Interviewer: The target is a PRC-barrel domain protein from Bacillota: MMNAVNLTDVKAVKSYYLHKLDGNMQGKYSIYIGKKSGIRLIIIPLNREYEQWEEKNFDIICLNTQIVEIQEVSKHYE

The starting binder is an antibody Fv: VH: DVQLQESGPSLVKPSQTLSLTCSVTGDSITNYLSSWIRKFPGNRLEYMGYVNWWGSTYYNPSLKSRISITRDTSKNQYYLDLNSVTTEDTATYYCANRGMRYWGQGTLVTVSA VL: DIVLTQSPATLSVTPGNSVSLSCRASQSVEDSLHWYQQKSHESPRLLIKAASTLLSGIPSRFSGSGSGTDFTLSINSVETEDFGMYFCQQRQRRNRTFGGGTKLEIK

Co-folded model of the target and the binder:
Amino acid sequence: MMNAVNLTDVKAVKSYYLHKLDGNMQGKYSIYIGKKSGIRLIIIPLNREYEQWEEKNFDIICLNTQIVEIQEVSKHYE
Amino acid sequence: DVQLQESGPSLVKPSQTLSLTCSVTGDSITNYLSSWIRKFPGNRLEYMGYVNWWGSTYYNPSLKSRISITRDTSKNQYYLDLNSVTTEDTATYYCANRGMRYWGQGTLVTVSA
Amino acid sequence: DIVLTQSPATLSVTPGNSVSLSCRASQSVEDSLHWYQQKSHESPRLLIKAASTLLSGIPSRFSGSGSGTDFTLSINSVETEDFGMYFCQQRQRRNRTFGGGTKLEIK
Repeated sequence: MMNAVNLTDVKAVKSYYLHKLDGNMQGKYSIYIGKKSGIRLIIIPLNREYEQWEEKNFDIICLNTQIVEIQEVSKHYE
Repeated sequence: DVQLQESGPSLVKPSQTLSLTCSVTGDSITNYLSSWIRKFPGNRLEYMGYVNWWGSTYYNPSLKSRISITRDTSKNQYYLDLNSVTTEDTATYYCANRGMRYWGQGTLVTVSA
Repeated sequence: DIVLTQSPATLSVTPGNSVSLSCRASQSVEDSLHWYQQKSHESPRLLIKAASTLLSGIPSRFSGSGSGTDFTLSINSVETEDFGMYFCQQRQRRNRTFGGGTKLEIK
């Protein structure tokens, strides 16, 4: 469930397409990890104390996030 | 403005399940991590676990086979169930949220035959 | 689990004097160390977050210092309302353990 990551490095990889979700998924991020299969991760970025960030800026959150909670692994059909 | 209040029985018999409710007003439980903590006689505090704003849980390993923390977002409440209690579970139980800045008043639960 | 050891267990002080309370962690918690006060029949009150950040409304005679494994809560010129229990807590891990407490009492 909890994983160590570096979201700055994830953000830098275009094929991962790290982005914020909105609507009922607000506060979650999506990472596209399977090139041909279309597999993606839905994650929640956490601060070092396992709490939600008070910061709202995407770039600042990614710079400082080293812990994520993985919510689901889903397949993206094209 | 955030207020938490514990409720539930003050006396539970050994081997039964201790069930407590934390009622939250002034903010939504979907905004913050929601915790249970207990204080034993002799002033020892024990972190019991949490349910976070998305419903994921964490439990203290010393309690993991006996503890369940759940929530009802429509009632803005979260709950503690502790199974198979013994006299060693006699404690004051607190709910706390928002980085454990806000605490309920605490409720003493005695486990006695 | 990260064990927090507080010392001394009891500290007797005459009002007006200054004291320091110790919290030692069994492994590094960086600055994720928090201090609480609990008076009789009250809920814990967060005093200091992240080793040294004093919460709004807490008197300036309270201060915190340290990082890694060794932490100190200092009270400059203790007042009568300061007597009670003091606990440290780490949040470096999800199991957010507390120290055993220091009782501050009148000498």

Where do they meet?

Designer: Mainly at a target loop carrying Leu46, Arg48, Glu49, Tyr50, Glu51 and Gln52, beside strand residues Met2, Ile44 and Glu69. Numbering is sequential along each chain. Binder residues carry VH or VL, and unlabelled residues are the target's. All structures and binding changes here are computed, and none has been confirmed by measurement. Each step is compared with the template, the best design so far.

Interviewer: Start with VH Tyr50→Trp + VL Arg96→Trp. VH Tyr50 grazes Met2 and the target's Tyr50. VL Arg96, in CDR-L3, salt-bridges Glu51 and hydrogen-bonds to the Glu49 backbone. What is this likely to do to binding?

Designer: Likely diminish it. No reliable pose emerges, so the new contacts are unknown. Removing a positive charge from an acidic loop is a plausible cause, but either mutation could contribute.

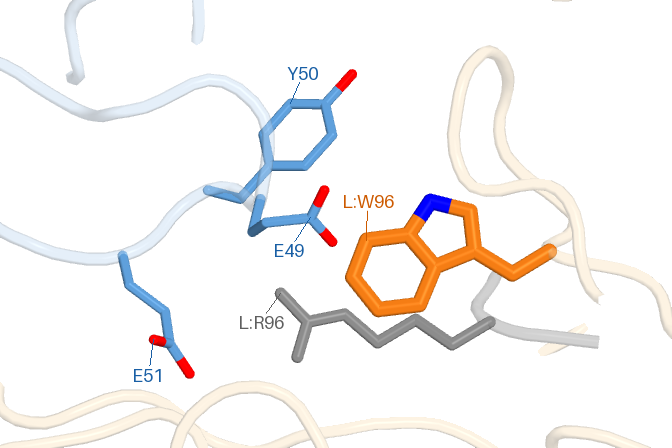
VL Arg96→Trp near Glu49, Tyr50 and Glu51, with the old side chain gray, the new one orange and target residues blue. Throughout, dashed lines are the polar contacts of just the one model drawn; a bond that most other predictions lack is treated as absent in the text.

Interviewer: VH Gly99, in CDR-H3, only brushes Glu51. Is VH Gly99→Ala predicted to help or hurt?

Designer: Neither. Alanine hardly reaches Glu51 either. A methyl group seems to fit, but offers a carboxylate nothing. The template stays.

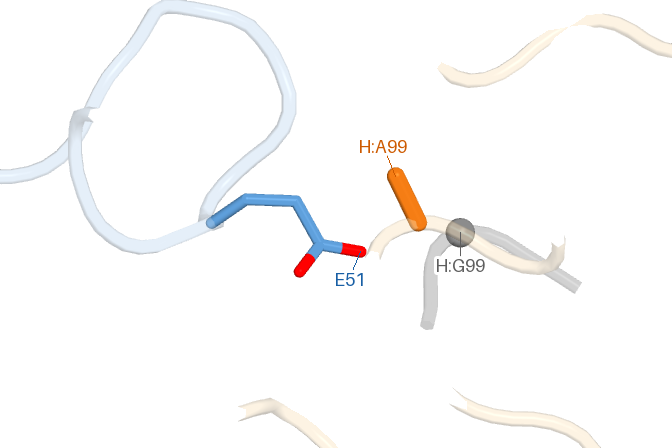
VH Gly99→Ala beside Glu51.

Interviewer: Now VL Arg96→Tyr alone, replacing that partner of Glu51 and the Glu49 backbone. Classify the predicted effect on binding.

Designer: Decreased, again without a trustworthy pose. This isolates the position, and both aromatic replacements suggest that a ring cannot stand in for arginine's charge and hydrogen bonding.

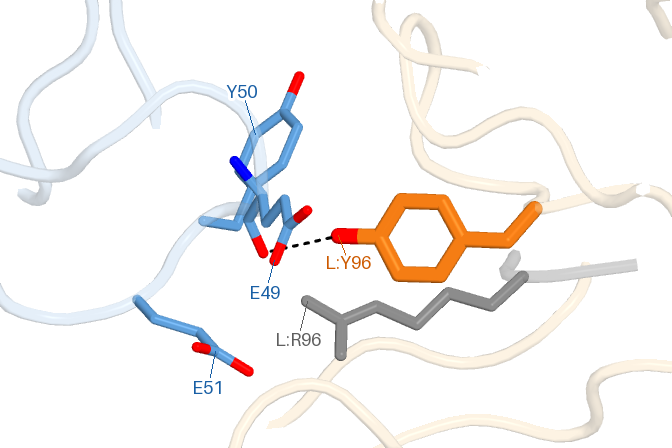
VL Arg96→Tyr with Glu49, Tyr50 and Glu51.

Interviewer: Take VH Gly99→Ser + VL Ser32→Leu. The glycine skims Glu51, while VL Ser32, in CDR-L1, rests against Glu49 and hydrogen-bonds to it. Predicted verdict?

Designer: Beneficial, and this becomes the template. VH Ser99 hydrogen-bonds to Glu51, using a hydroxyl that alanine lacks. VL Leu32 gives up the hydrogen bond but lies against Arg48 and Glu49, probably covering their hydrocarbon stems. The credit can't be divided between them.

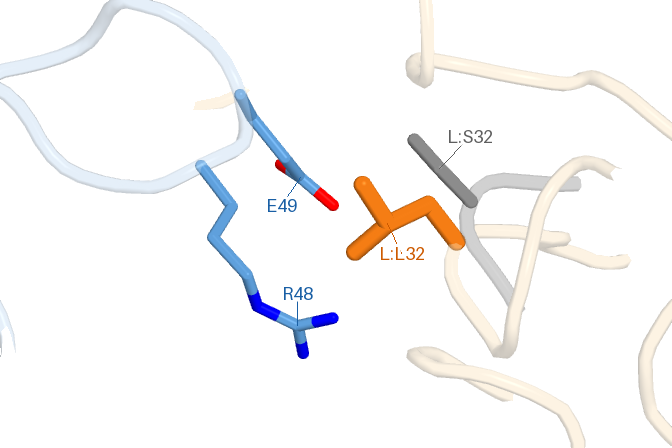
VL Ser32→Leu beside Arg48 and Glu49.

Interviewer: VH Tyr32, in CDR-H1, has only slight contact with Gln52. What is VH Tyr32→Thr likely to do?

Designer: Likely nothing. Threonine shows a backbone hydrogen bond to Gln52, which needs no particular side chain. The ring appears to contribute little, and the template is unchanged.

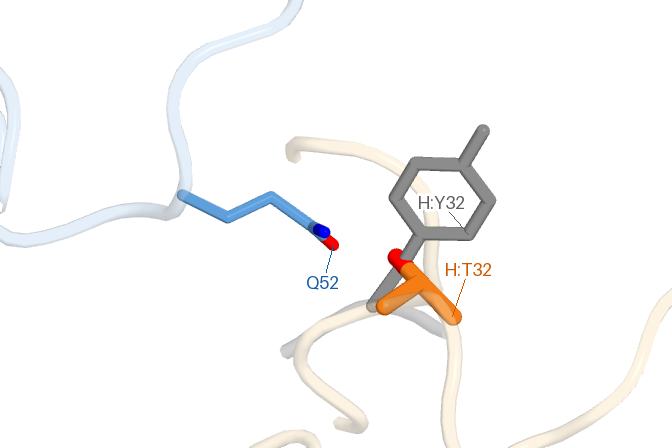
VH Tyr32→Thr near Gln52.

Interviewer: In CDR-H2, VH Trp53 lies against Leu46, Glu51 and Gln52, and VH Ser56 hydrogen-bonds to Glu69. Should VH Trp53→His + VH Ser56→Asp help or hurt?

Designer: It's predicted to hurt. Histidine keeps only the Gln52 contact, and aspartate puts a negative charge close to Glu69. Lost packing and repulsion could both outweigh a new salt bridge between VH Arg98 and Glu54.

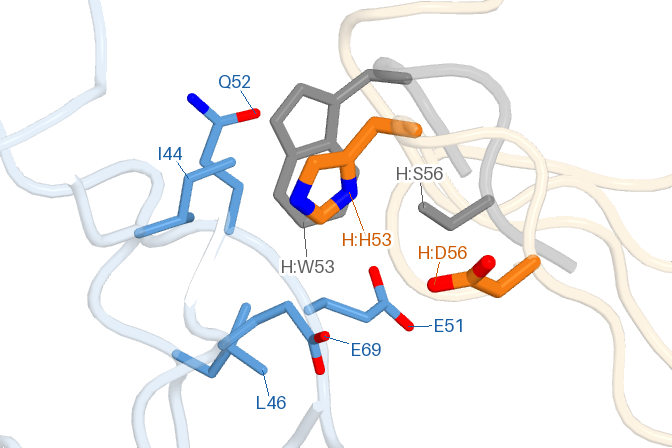
VH Trp53→His + VH Ser56→Asp with Ile44, Leu46, Glu51, Gln52 and Glu69.

Interviewer: VH Asn52 hydrogen-bonds to Glu69, and VL His34 to Glu49. How would you classify binding after VH Asn52→Tyr + VL His34→Trp?

Designer: Increased, by prediction, so both join the template. VH Tyr52 nestles against Met2 and Leu46 and hydrogen-bonds to the backbone of the target's Tyr50, while VL Trp34 leans on Glu49. Neighbours adjust: VH Trp53 leaves Leu46 and Glu51, VH Trp54 reaches Gln52, VH Tyr32 meets Glu54, and the backbone bond to Gln52 passes from VH Asn31 to VH Thr30. Broader packing probably repays the original hydrogen bonds, though neither mutation is isolated.

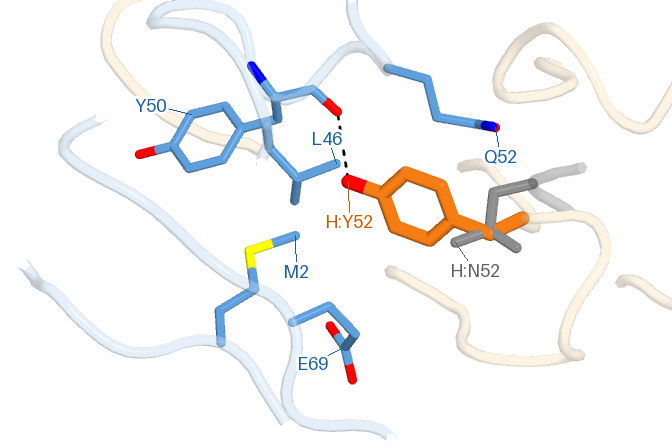
VH Asn52→Tyr among Met2, Leu46, Tyr50, Gln52 and Glu69.

Interviewer: VH Ser99 now hydrogen-bonds to Glu49, and meets Glu51 through packing and a backbone bond. VL Arg91 lies along Glu49 and salt-bridges it. Verdict on VH Ser99→Gly + VL Arg91→Tyr?

Designer: Strongly detrimental in the prediction. Glycine retains just the backbone bond, and tyrosine touches Glu49 without balancing its charge. VL Arg96 also loses a salt bridge to Glu49, and VH Arg98 slips off Glu54, although VH Leu33 gains a backbone bond to Glu51. Stripping Glu49 of polar partners is the likely cost of the pair.

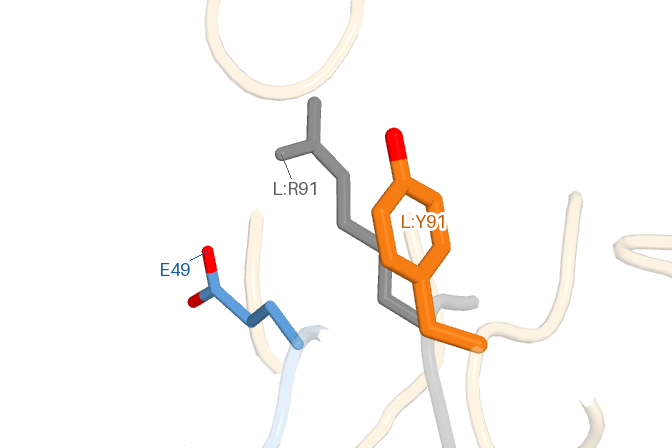
VL Arg91→Tyr against Glu49.

Interviewer: VH Tyr32 rests on Glu54, and VL Gln92 makes a backbone hydrogen bond to the target's Tyr50. What's the likely effect of VH Tyr32→Asn + VL Gln92→Val?

Designer: Likely none, so neither is kept. Valine preserves the backbone bond, and asparagine makes one to Gln52. VH positions 32 and 98 stop packing against Glu54, suggesting that this packing matters little.

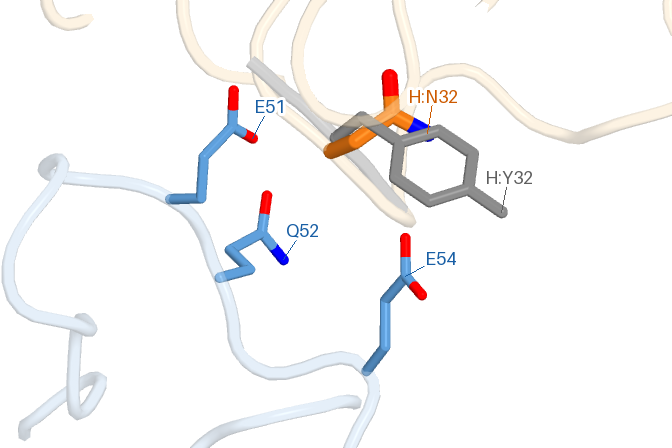
VH Tyr32→Asn near Glu51, Gln52 and Glu54.

Interviewer: VH Leu33 sits against Glu51, while VL Arg93 scarcely meets the target's Tyr50. Is VH Leu33→Ile + VL Arg93→Asp expected to help or hurt?

Designer: Neither, and the template stands. Isoleucine keeps the Glu51 packing, adds a backbone bond there and touches the target's Tyr50. Aspartate stays at the margin, which probably explains why the charge reversal is tolerated.

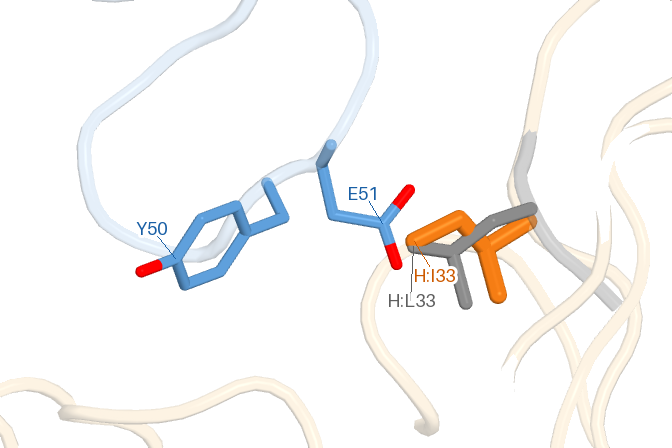
VH Leu33→Ile beside Tyr50 and Glu51.

Interviewer: In this template VH Trp53 leans on Lys28. Classify the predicted effect of VH Trp53→Tyr.

Designer: Increased, making a new template. Tyrosine settles against Ile44 and Gln52 instead. It may be slim enough to fit beside VH Tyr52 while offering more surface than histidine, though histidine was tried in another setting and with a second mutation.

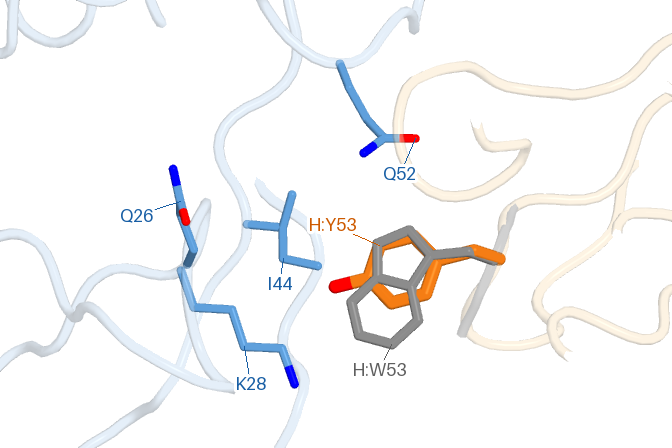
VH Trp53→Tyr with Gln26, Lys28, Ile44 and Gln52.

Interviewer: VH Ser56 still hydrogen-bonds to Glu69. What's the predicted verdict on VH Ser56→Thr?

Designer: Neutral. Threonine keeps the bond and adds some packing against Glu69. The shared hydroxyl seems to be what counts, and serine stays.

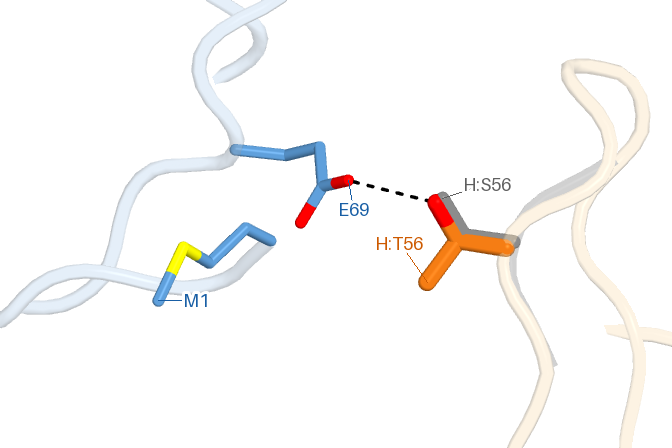
VH Ser56→Thr near Met1 and Glu69.

Interviewer: Back to VH Leu33, resting on Glu51. What is VH Leu33→Arg likely to do to binding?

Designer: Likely diminish it sharply. Arginine does salt-bridge Glu51 and form backbone hydrogen bonds with the target's Tyr50 and Gln52, and VH Tyr50 gains a bond to Glu69. But VH Tyr52 shifts from Met2 and Leu46 to Ile44 and Gln52, and VH Thr30 loses its bond to Gln52. Where compact isoleucine fits, the long arginine seems to disrupt more than its salt bridge repays.

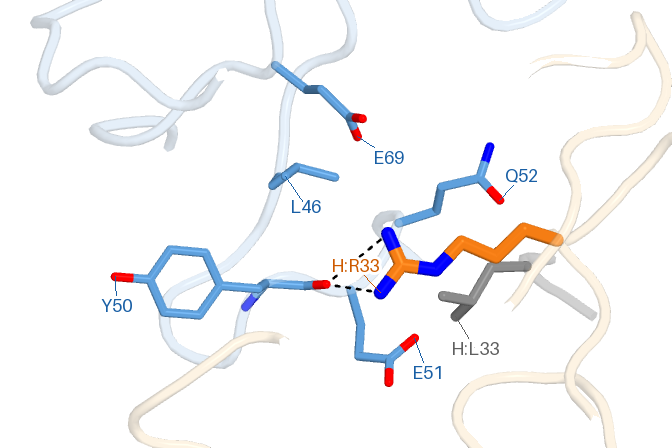
VH Leu33→Arg with Leu46, Tyr50, Glu51, Gln52 and Glu69, the old binder laid onto the new pose.

Interviewer: VH Tyr52 covers Met2 and Leu46 and bonds to the backbone of the target's Tyr50. Should VH Tyr52→Trp help or hurt?

Designer: It's predicted to hurt badly. Tryptophan touches Leu46, Glu51 and Gln52, but loses Met2 and the hydrogen bond. VH Tyr53 also leaves Ile44 and Gln52, and VH Tyr32 leaves Glu54. Tyrosine probably has the right reach here, with asparagine too short for the hydrophobic patch and tryptophan too wide.

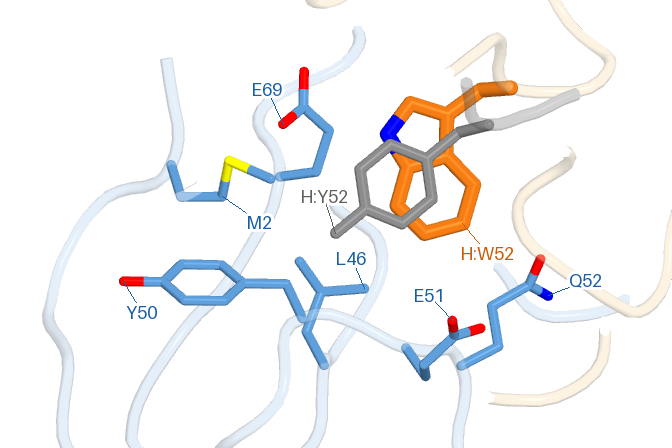
VH Tyr52→Trp among Met2, Leu46, Tyr50, Glu51, Gln52 and Glu69.

Interviewer: VH Tyr50 lightly touches Met2 and the target's Tyr50, and VL Leu32 lies against Arg48. Classify the expected effect of VH Tyr50→His + VL Leu32→Gly.

Designer: Greatly decreased. Neither new residue holds a stable contact with the target. Glu51 gains contacts with VH Ser99, VL Arg91 and VL Arg96, but VH Ser99 releases Glu49, VH Tyr52 leaves Leu46 and VH Arg98 stops packing on Glu54. Uncovering Arg48 may be costly, or VH Tyr50 may support its neighbours. This pair can't tell us which.

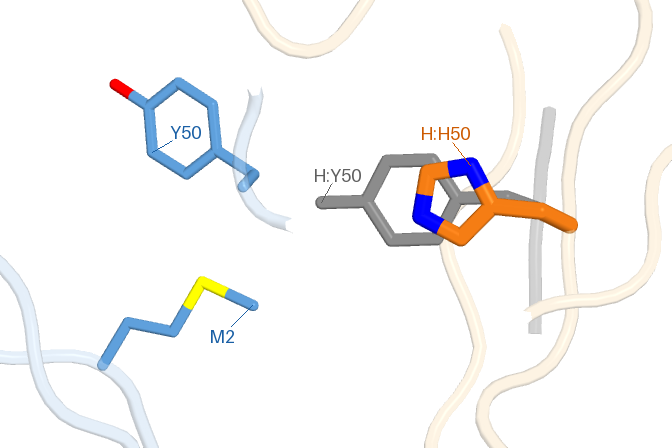
VH Tyr50→His near the target's Met2 and Tyr50.

Interviewer: VH Ser56 hydrogen-bonds to Glu69, and VL Glu30 salt-bridges Arg48. Verdict on VH Ser56→Asp + VL Glu30→Gly?

Designer: Predicted to be strongly detrimental, with no dependable pose to inspect. Aspartate may again repel Glu69, while glycine removes a charged partner for Arg48. Both variants with VH Asp56 fare worse, but each carries another mutation.

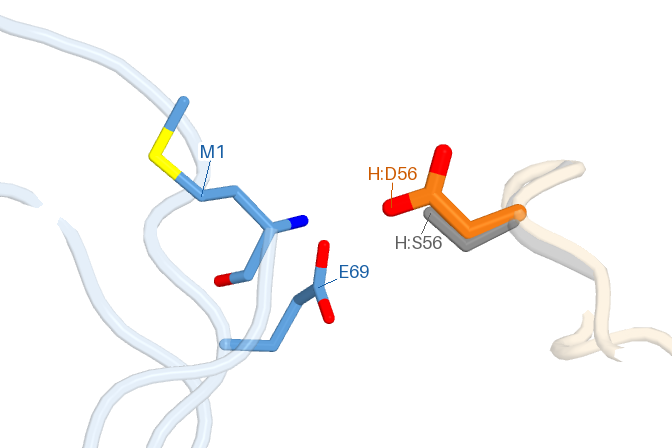
VH Ser56→Asp near Met1 and Glu69, the variant laid onto the earlier design's pose.

Interviewer: Which design comes out best overall?

Designer: The template carrying VH Asn52→Tyr + VH Trp53→Tyr + VH Gly99→Ser + VL Ser32→Leu + VL His34→Trp. It is predicted to bind far better than the start, with moderate confidence in the modelled interface.

Its sequence is: VH: DVQLQESGPSLVKPSQTLSLTCSVTGDSITNYLSSWIRKFPGNRLEYMGYVYYWGSTYYNPSLKSRISITRDTSKNQYYLDLNSVTTEDTATYYCANRSMRYWGQGTLVTVSA VL: DIVLTQSPATLSVTPGNSVSLSCRASQSVEDLLWWYQQKSHESPRLLIKAASTLLSGIPSRFSGSGSGTDFTLSINSVETEDFGMYFCQQRQRRNRTFGGGTKLEIK

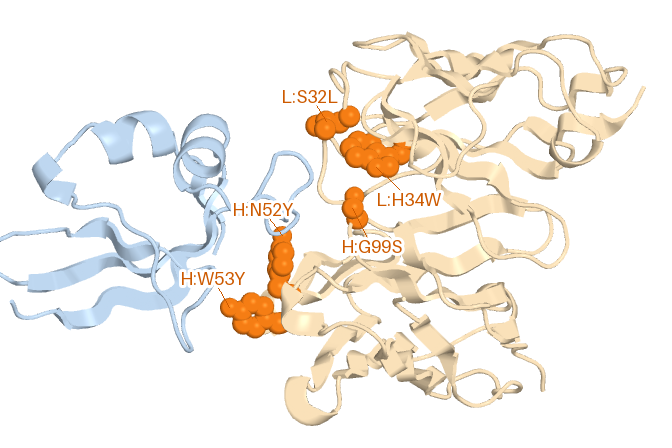
The final complex, with the target pale blue, the binder pale orange and side chains that differ from the start as orange spheres.

Interviewer: So what does this target want from a binder?

Designer: The predictions favor meeting Glu49 and Glu51 with positive charge and hydrogen bonds, from VL Arg96, VL Arg91 and VH Ser99, with packing from VL Trp34 and a compact hydrophobic residue at VH 33. Around Arg48 they favor the acidic VL Glu30 and VL Asp31, alongside VL Leu32.

On the hydrophobic side, they favor tyrosine at VH 52 for Met2 and Leu46, and at VH 53 for Ile44 and Gln52, with VH Trp54 packing nearby. Glu69 suits a small hydroxyl residue at VH 56. VH 32, VL 92 and VL 93 appear tolerant.

They argue against aromatics at VL 96, arginine at VH 33 and tryptophan at VH 52. Less certainly, since the mutations come in pairs, they disfavor an acid facing Glu69, replacing VH Tyr50, and removing the partners of Arg48 or Glu49. A bigger ring or an extra salt bridge seems worthwhile only if the surrounding fit survives.